# A helical minibinder at the acidic face of a 2Fe-2S ferredoxin

A methionine at the end of an aspartate-rich helix is the landmark of this site, on a 2Fe-2S ferredoxin from Alphaproteobacteria. The binder was a helical miniprotein of 75 residues. All structures and effects described here were computed from models of the interface, and none was measured.

Target sequence: MKIFAKDRDGKEIEIEGRDGWTIMEMLREAGLPITAECGGACACATCHVYIDPEWVEKLTPASDMEVDMLDMALAVEPNSRLSCQLTCSEELDGIKVTLAPE

Starting binder: SSLREIQRAAQRTLFAEFERYDRALDEAAEEDDEEVGDRVIERLVEEFEERFGEEFGNRFRRVLRRRLRRLRARR

Structure prediction before any mutation:
């Protein structure tokens, strides 16, 4: 599956996703500057991304913990998600994400 | 920046103290009394606000209100 990522400078990068891996893991493996302070445990917001509006409604809704952690994050928008909570699958082929400000 | 540092500390505290906050809210949800819920939330918010400032206290209040509403909806 394909992931289209936009970094904080607006540069677009195409990433090959692996089924069952998180979007965060794919972004990090591609060399994008995702801190992942908690290692994907949903205990921080360092994997914060914005989901392209065309994709927002196709995602599994954020869990209560993800919503709570996002409420503490900086630069939160209605299309904010934690990329560690998004799992690569065929259904997400072509997903577009943008790194949130660090 | 100090704002970034405060934000991360608040998140770590929320995660570390999660069970304590949930236990307090769960007790308030059992009584199903709006005044009890408000008192519990404000007590926790005062504690949080003292450590992390008014902005993060207000965010935490939103978190607690949402969680209490969800707990009540289950029962």
């Amino acid at each position: 599956m394909k992931i289209f990522a936009k970094d904080r400078d607006g540069k677009e990068i195409e990433i090959e996703g692996r089924d069952g891996w998180t979007i965060m893991e794919m972004l990090r493996e591609a060399g994008l500057p995702i801190t992942a302070e908690c290692g994907g445990a949903c205990a921080c917001a360092t994997c914060h991304v914005y989901i392209d509006p065309e994709w927002v409604e196709k995602l599994t809704p954020a869990s209560d913990m993800e919503v709570d952690m996002l409420d503490m994050a900086l630069a939160v928008e209605p299309n904010s998600r934690l990329s560690c909570q998004l799992t690569c699958s065929e259904e997400l082929d072509g997903i577009k994400v943008t790194l949130a400000p660090e | 920046s100090s704002l970034r540092e405060i934000q991360r500390a608040a998140q770590r505290t929320l995660f570390a103290e999660f069970e304590r906050y949930d236990r307090a809210l769960d007790e308030a949800a059992e009584e199903d009394d709006e005044e009890v819920g408000d008192r519990v939330i404000e007590r926790l918010v005062e504690e949080f606000e003292e450590r992390f400032g008014e902005e993060f206290g207000n965010r935490f209040r939103r978190v607690l209100r949402r969680r209490l509403r969800r707990l009540r909806a289950r029962r």

That methionine, target M72, initially touched all three binder helices. Binder helix 1 also ran past the target's loop at A43 to A45, while helix 3 faced target D64, D68 and D71. Each design was compared with the baseline, the best sequence up to that point.

## Helix 1 and the target's loops

With R4I and F15Y together, predicted affinity went up. In helix 1, I4 still touched target E102 but lacked the arginine's hydrogen bond to its backbone. Y15 lay against target A43 and M69, as the phenylalanine had. Nearby, binder Q7 moved its hydrogen bond from the backbone of target M72 to that of L74, and binder F56 and R59 reached L74, while binder R8 lost its salt bridge to target E37. A closer fit around L74 may have helped, but neither edit can be credited alone. Both entered the baseline.

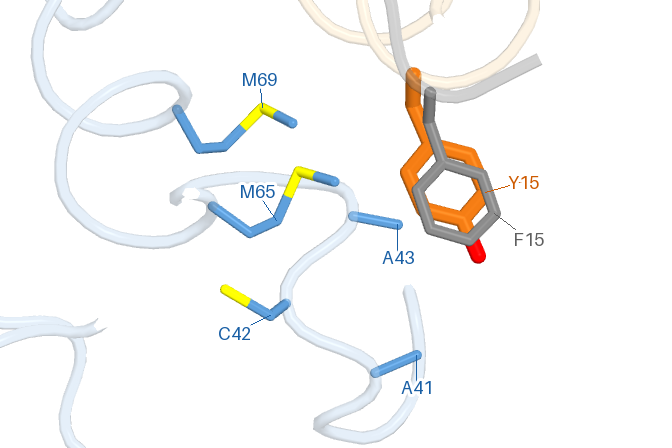
F15Y near target A43 and M69, with the old side chain gray, the new one orange and target residues blue. Here and below, any dashes link polar atoms that lie close in one sampled model; the text follows the consensus of the predictions, so the two can differ.

## Helix 3 opposite V67

R66P was expected to cut affinity sharply, and it was dropped. Binder R66 had rested against target V67 and formed salt bridges with D68 and D71. The variant could not be placed reliably on the target. Proline has no charge to offer those aspartates and disrupts a helix's backbone hydrogen bonds, so either effect could be responsible.

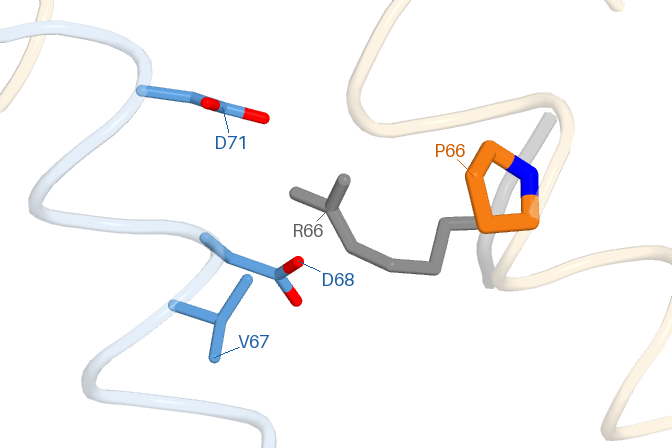
R66P laid onto the baseline pose, beside target V67, D68 and D71.

## The methionine patch and its edges

Q11A with F18Y was about neutral for predicted binding, so the baseline stayed. Binder Q11 had touched target M69 and M72, whereas the smaller alanine touched C44 and M72. Y18 kept the contact with target M65 and added a hydrogen bond to D68. The edits may have offset each other, or both may have mattered little.

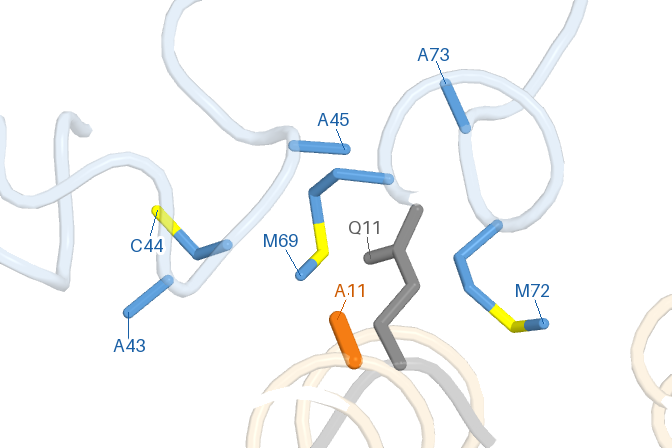
Q11A among target C44, A45, M69 and M72.

Carrying Q7S and R67F, the binder improved on the baseline in modelled binding. Binder Q7 had touched target A73 and L74 and hydrogen-bonded to the L74 backbone. The shorter serine stayed against L74 but bonded to the M72 backbone, and binder Q11 gained a hydrogen bond to the backbone of target A45. Perhaps the small side chain let helix 1 settle better. In helix 3, F67 merely grazed target D68, where arginine had made a salt bridge. Both edits were carried forward.

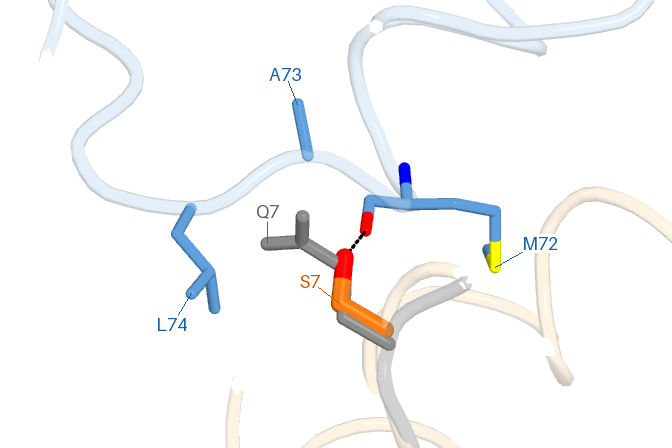
Q7S beside target M72, A73 and L74.

## The aspartates facing helix 3

Predicted affinity for the R62Q and R70Q variant fell steeply, and it was set aside. Binder R62 had paired with target D71, and R70 with D64 and D68. No trustworthy bound arrangement emerged. Glutamine can hydrogen-bond but is uncharged, so weaker attraction to this acidic helix is a likely cause, though the share of each edit is unknown.

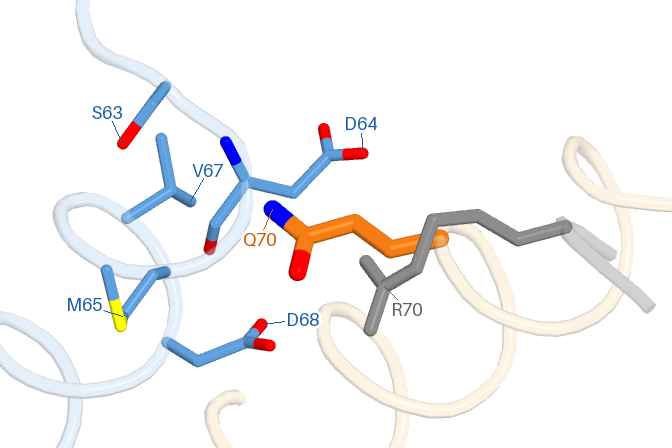
R70Q overlaid on the baseline pose, near target D64, V67 and D68.

With F67R, affinity was expected to increase. The restored arginine lay along target D68 and re-formed the salt bridge that phenylalanine could not make, and binder R74 paired with target D64. This became the baseline. It differed from the baseline of the first design only by Q7S, which suggests that the serine had been helpful and the phenylalanine a cost.

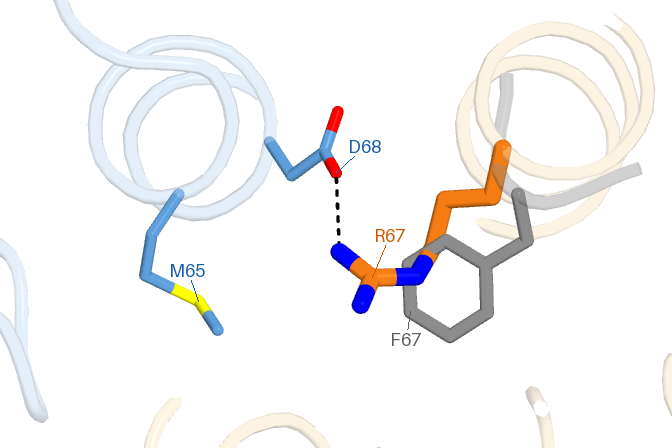
F67R next to target M65 and D68.

V63K with R67Q was strongly unfavorable for predicted binding and was not kept. Binder V63 had fitted against target D68 and D71, beside the salt bridge from R67. The variant's position on the target was uncertain. Lysine might seem suited to aspartates, but it may be too long for this spot, and glutamine also removed a useful charge.

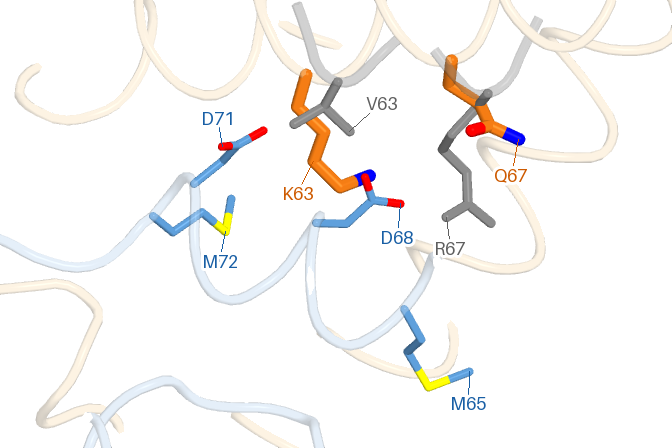
V63K and R67Q with target M65, D68, D71 and M72.

## Around L74 and along helix 1

Carrying L3K and R62D, the binder was predicted to be badly impaired, and the baseline held. Binder L3 had made a hydrophobic contact with target L74, and R62 a salt bridge with D71. No dependable complex was obtained. Lysine is a poor partner for leucine, and aspartate at 62 would probably repel D71, so both edits are suspects.

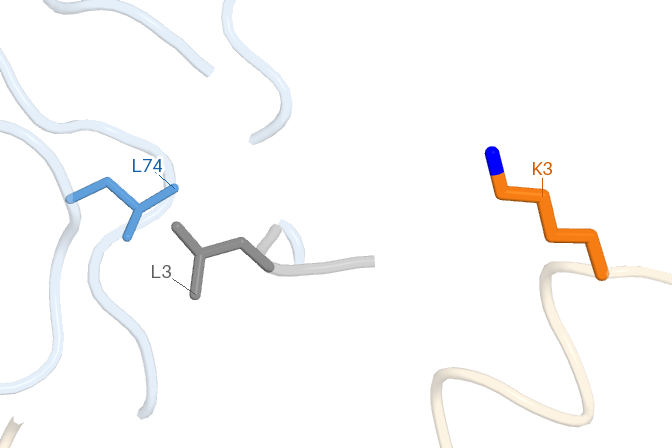
L3K superimposed on the baseline pose, beside target L74.

Predicted affinity dropped a long way with S7Q and F18E, which were discarded. Binder Q7 returned to the backbone of target L74, giving up serine's bond to M72, and binder Q11 lost its packing against target A45. E18 hardly reached target M65, which phenylalanine had covered. Undoing Q7S probably contributed, as might a negative charge close to the acidic helix.

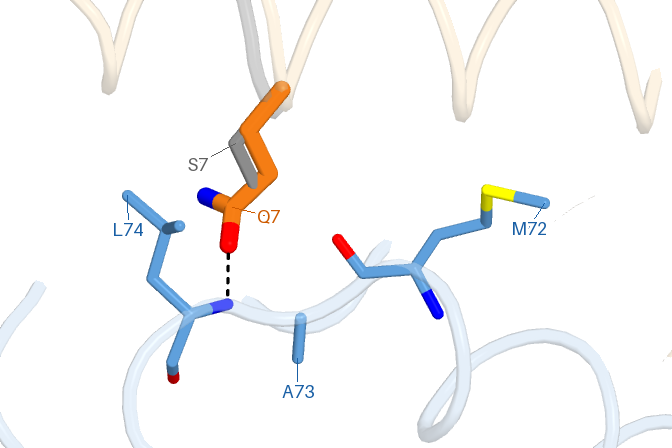
S7Q alongside target M72, A73 and L74.

With I4V and F18H, affinity was expected to stay roughly put, and neither was adopted. Valine only brushed target L74 and E102, both of which isoleucine had touched, and histidine lost the contact with target M65. These contacts therefore seemed dispensable.

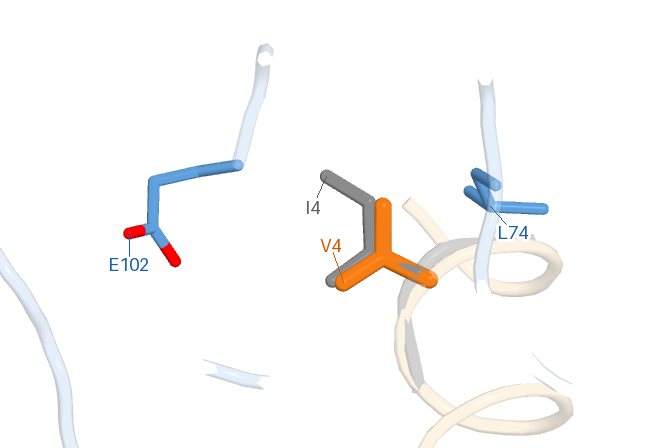
I4V near target L74 and E102.

Y15E with R20E was unfavorable for predicted binding and was left out. Binder E15 still touched target A43, as tyrosine had, and position 20 made no lasting contact with either side chain. Binder R67 lost its packing against target D68. These small changes explain little, although making the binder more negative could plausibly hurt against an acidic target.

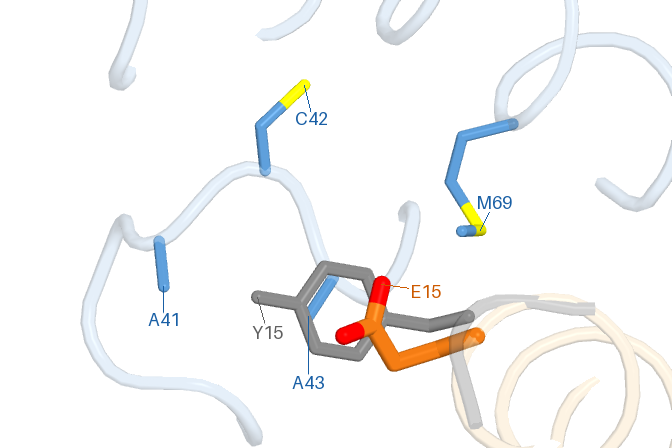
Y15E beside target A41, C42, A43 and M69.

## Positions 11 and 63 and the end of helix 3

Carrying V63N and R70Y, the binder fell far below the baseline in modelled binding, so both edits were dropped. It had no credible placement on the target. Asparagine replaced the compact hydrophobic group against target D68 and D71, and tyrosine could not reproduce the salt bridges from binder R70 to D64 and D68. Either loss might account for the result.

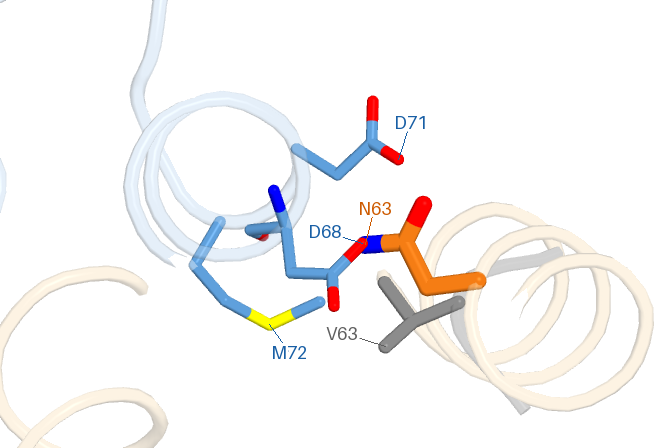
V63N laid onto the baseline pose, by target D68, D71 and M72.

Predicted affinity for the Q11P and V63E variant went down drastically, leaving the baseline unchanged. Binder Q11 had nestled among target C44, A45, M69 and M72 and hydrogen-bonded to the A45 backbone. The variant's binding mode was unresolved. Proline probably distorted helix 1, while glutamate at 63 would have faced the like charges of target D68 and D71.

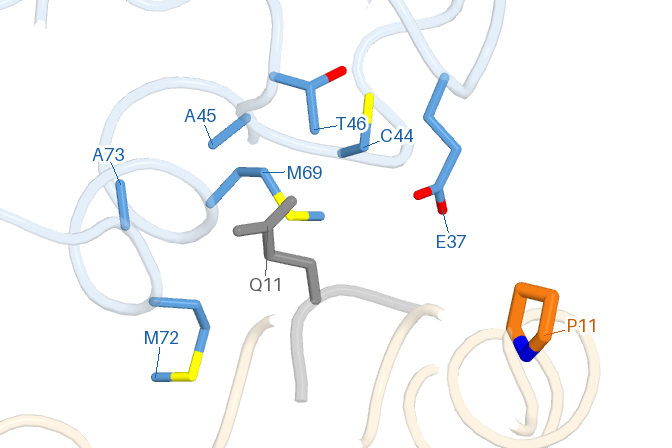
Q11P overlaid on the baseline pose, among target C44, A45, M69 and M72.

With R67K, affinity was expected to remain about the same, and arginine was retained. Lysine preserved the salt bridge to target D68 without lying as closely against it, and binder F18 lost touch with target M65. Positive charge seemed to be what mattered at 67.

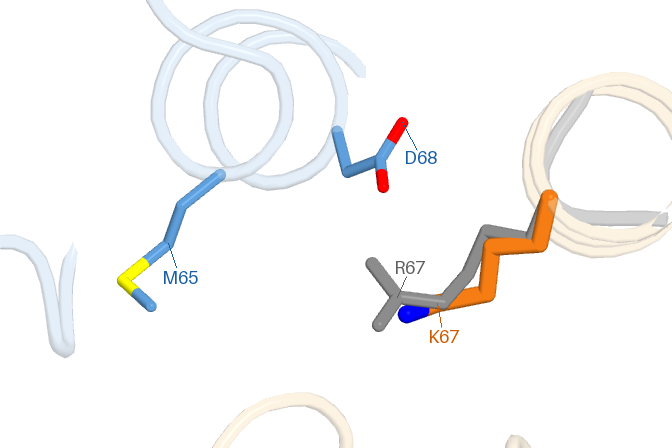
R67K near target M65 and D68.

Q11F with R67Y was highly unfavorable for predicted binding and was rejected. Binder F11 kept glutamine's neighbors and reached target A73 too, but could not hydrogen-bond to the A45 backbone. Binder S7 lost its bond to target M72, and Y67 no longer engaged target D68. The added hydrophobic contact apparently could not make up for the lost polar interactions.

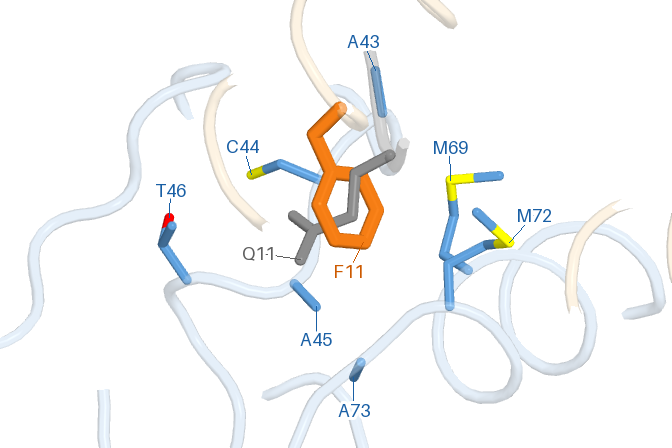
Q11F surrounded by target C44, A45, M69, M72 and A73.

Carrying R74T, the binder was essentially unchanged in predicted binding, so the baseline stood. Threonine gave up the salt bridge to target D64 and made no lasting contact. Near the binder's C-terminus, that bridge may have been redundant, since binder R70 also paired with D64.

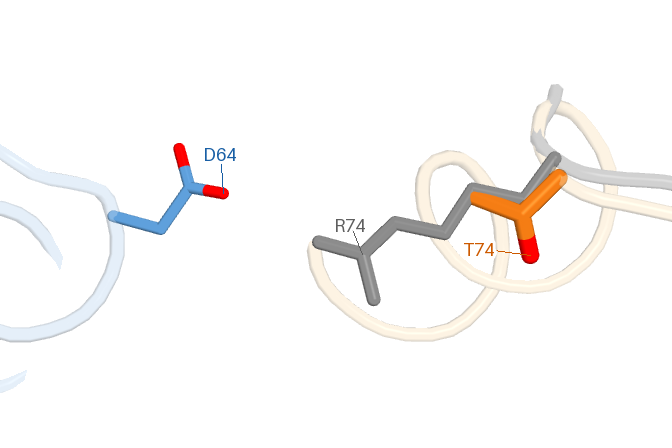
R74T opposite target D64.

## What this target wants from a binder

The best design carried R4I, Q7S and F15Y. Its predicted binding was far better than that of the start, and its interface was modelled with confidence.

Final binder: SSLIEISRAAQRTLYAEFERYDRALDEAAEEDDEEVGDRVIERLVEEFEERFGEEFGNRFRRVLRRRLRRLRARR

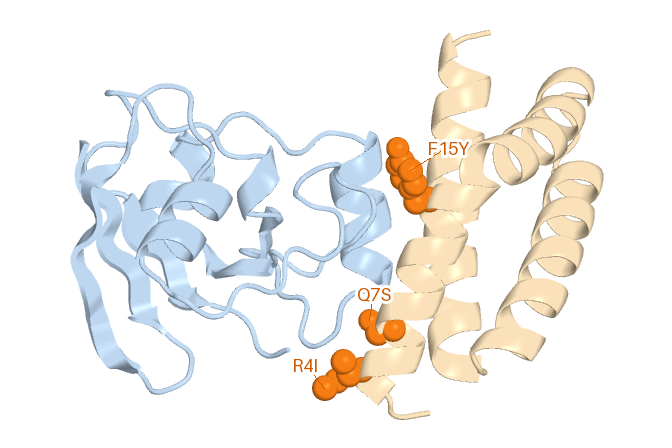
The final complex, with the target pale blue, the binder pale orange and side chains that differ from the start as orange spheres.

The predictions favor positive charge along binder helix 3, facing target D64, D68 and D71. Position 67 accepted arginine or lysine, and every design that replaced R62, R66 or R70 fared much worse, whereas R74 was expendable. They also favor keeping compact V63 amid those charges, although it was only ever changed alongside another residue.

In helix 1, they favor serine over glutamine at 7, bonding to the backbone of target M72. Q11 suited the gap between the target's loop and methionines, though alanine was tolerated in one pair. The best design kept L3 against target L74, Y15 against A43, and F48 and F56 against M72, while positions 4 and 18 allowed some variation.

The predictions argue against prolines in the binding helices, aromatic residues at 67, and added acidic side chains facing this already acidic surface.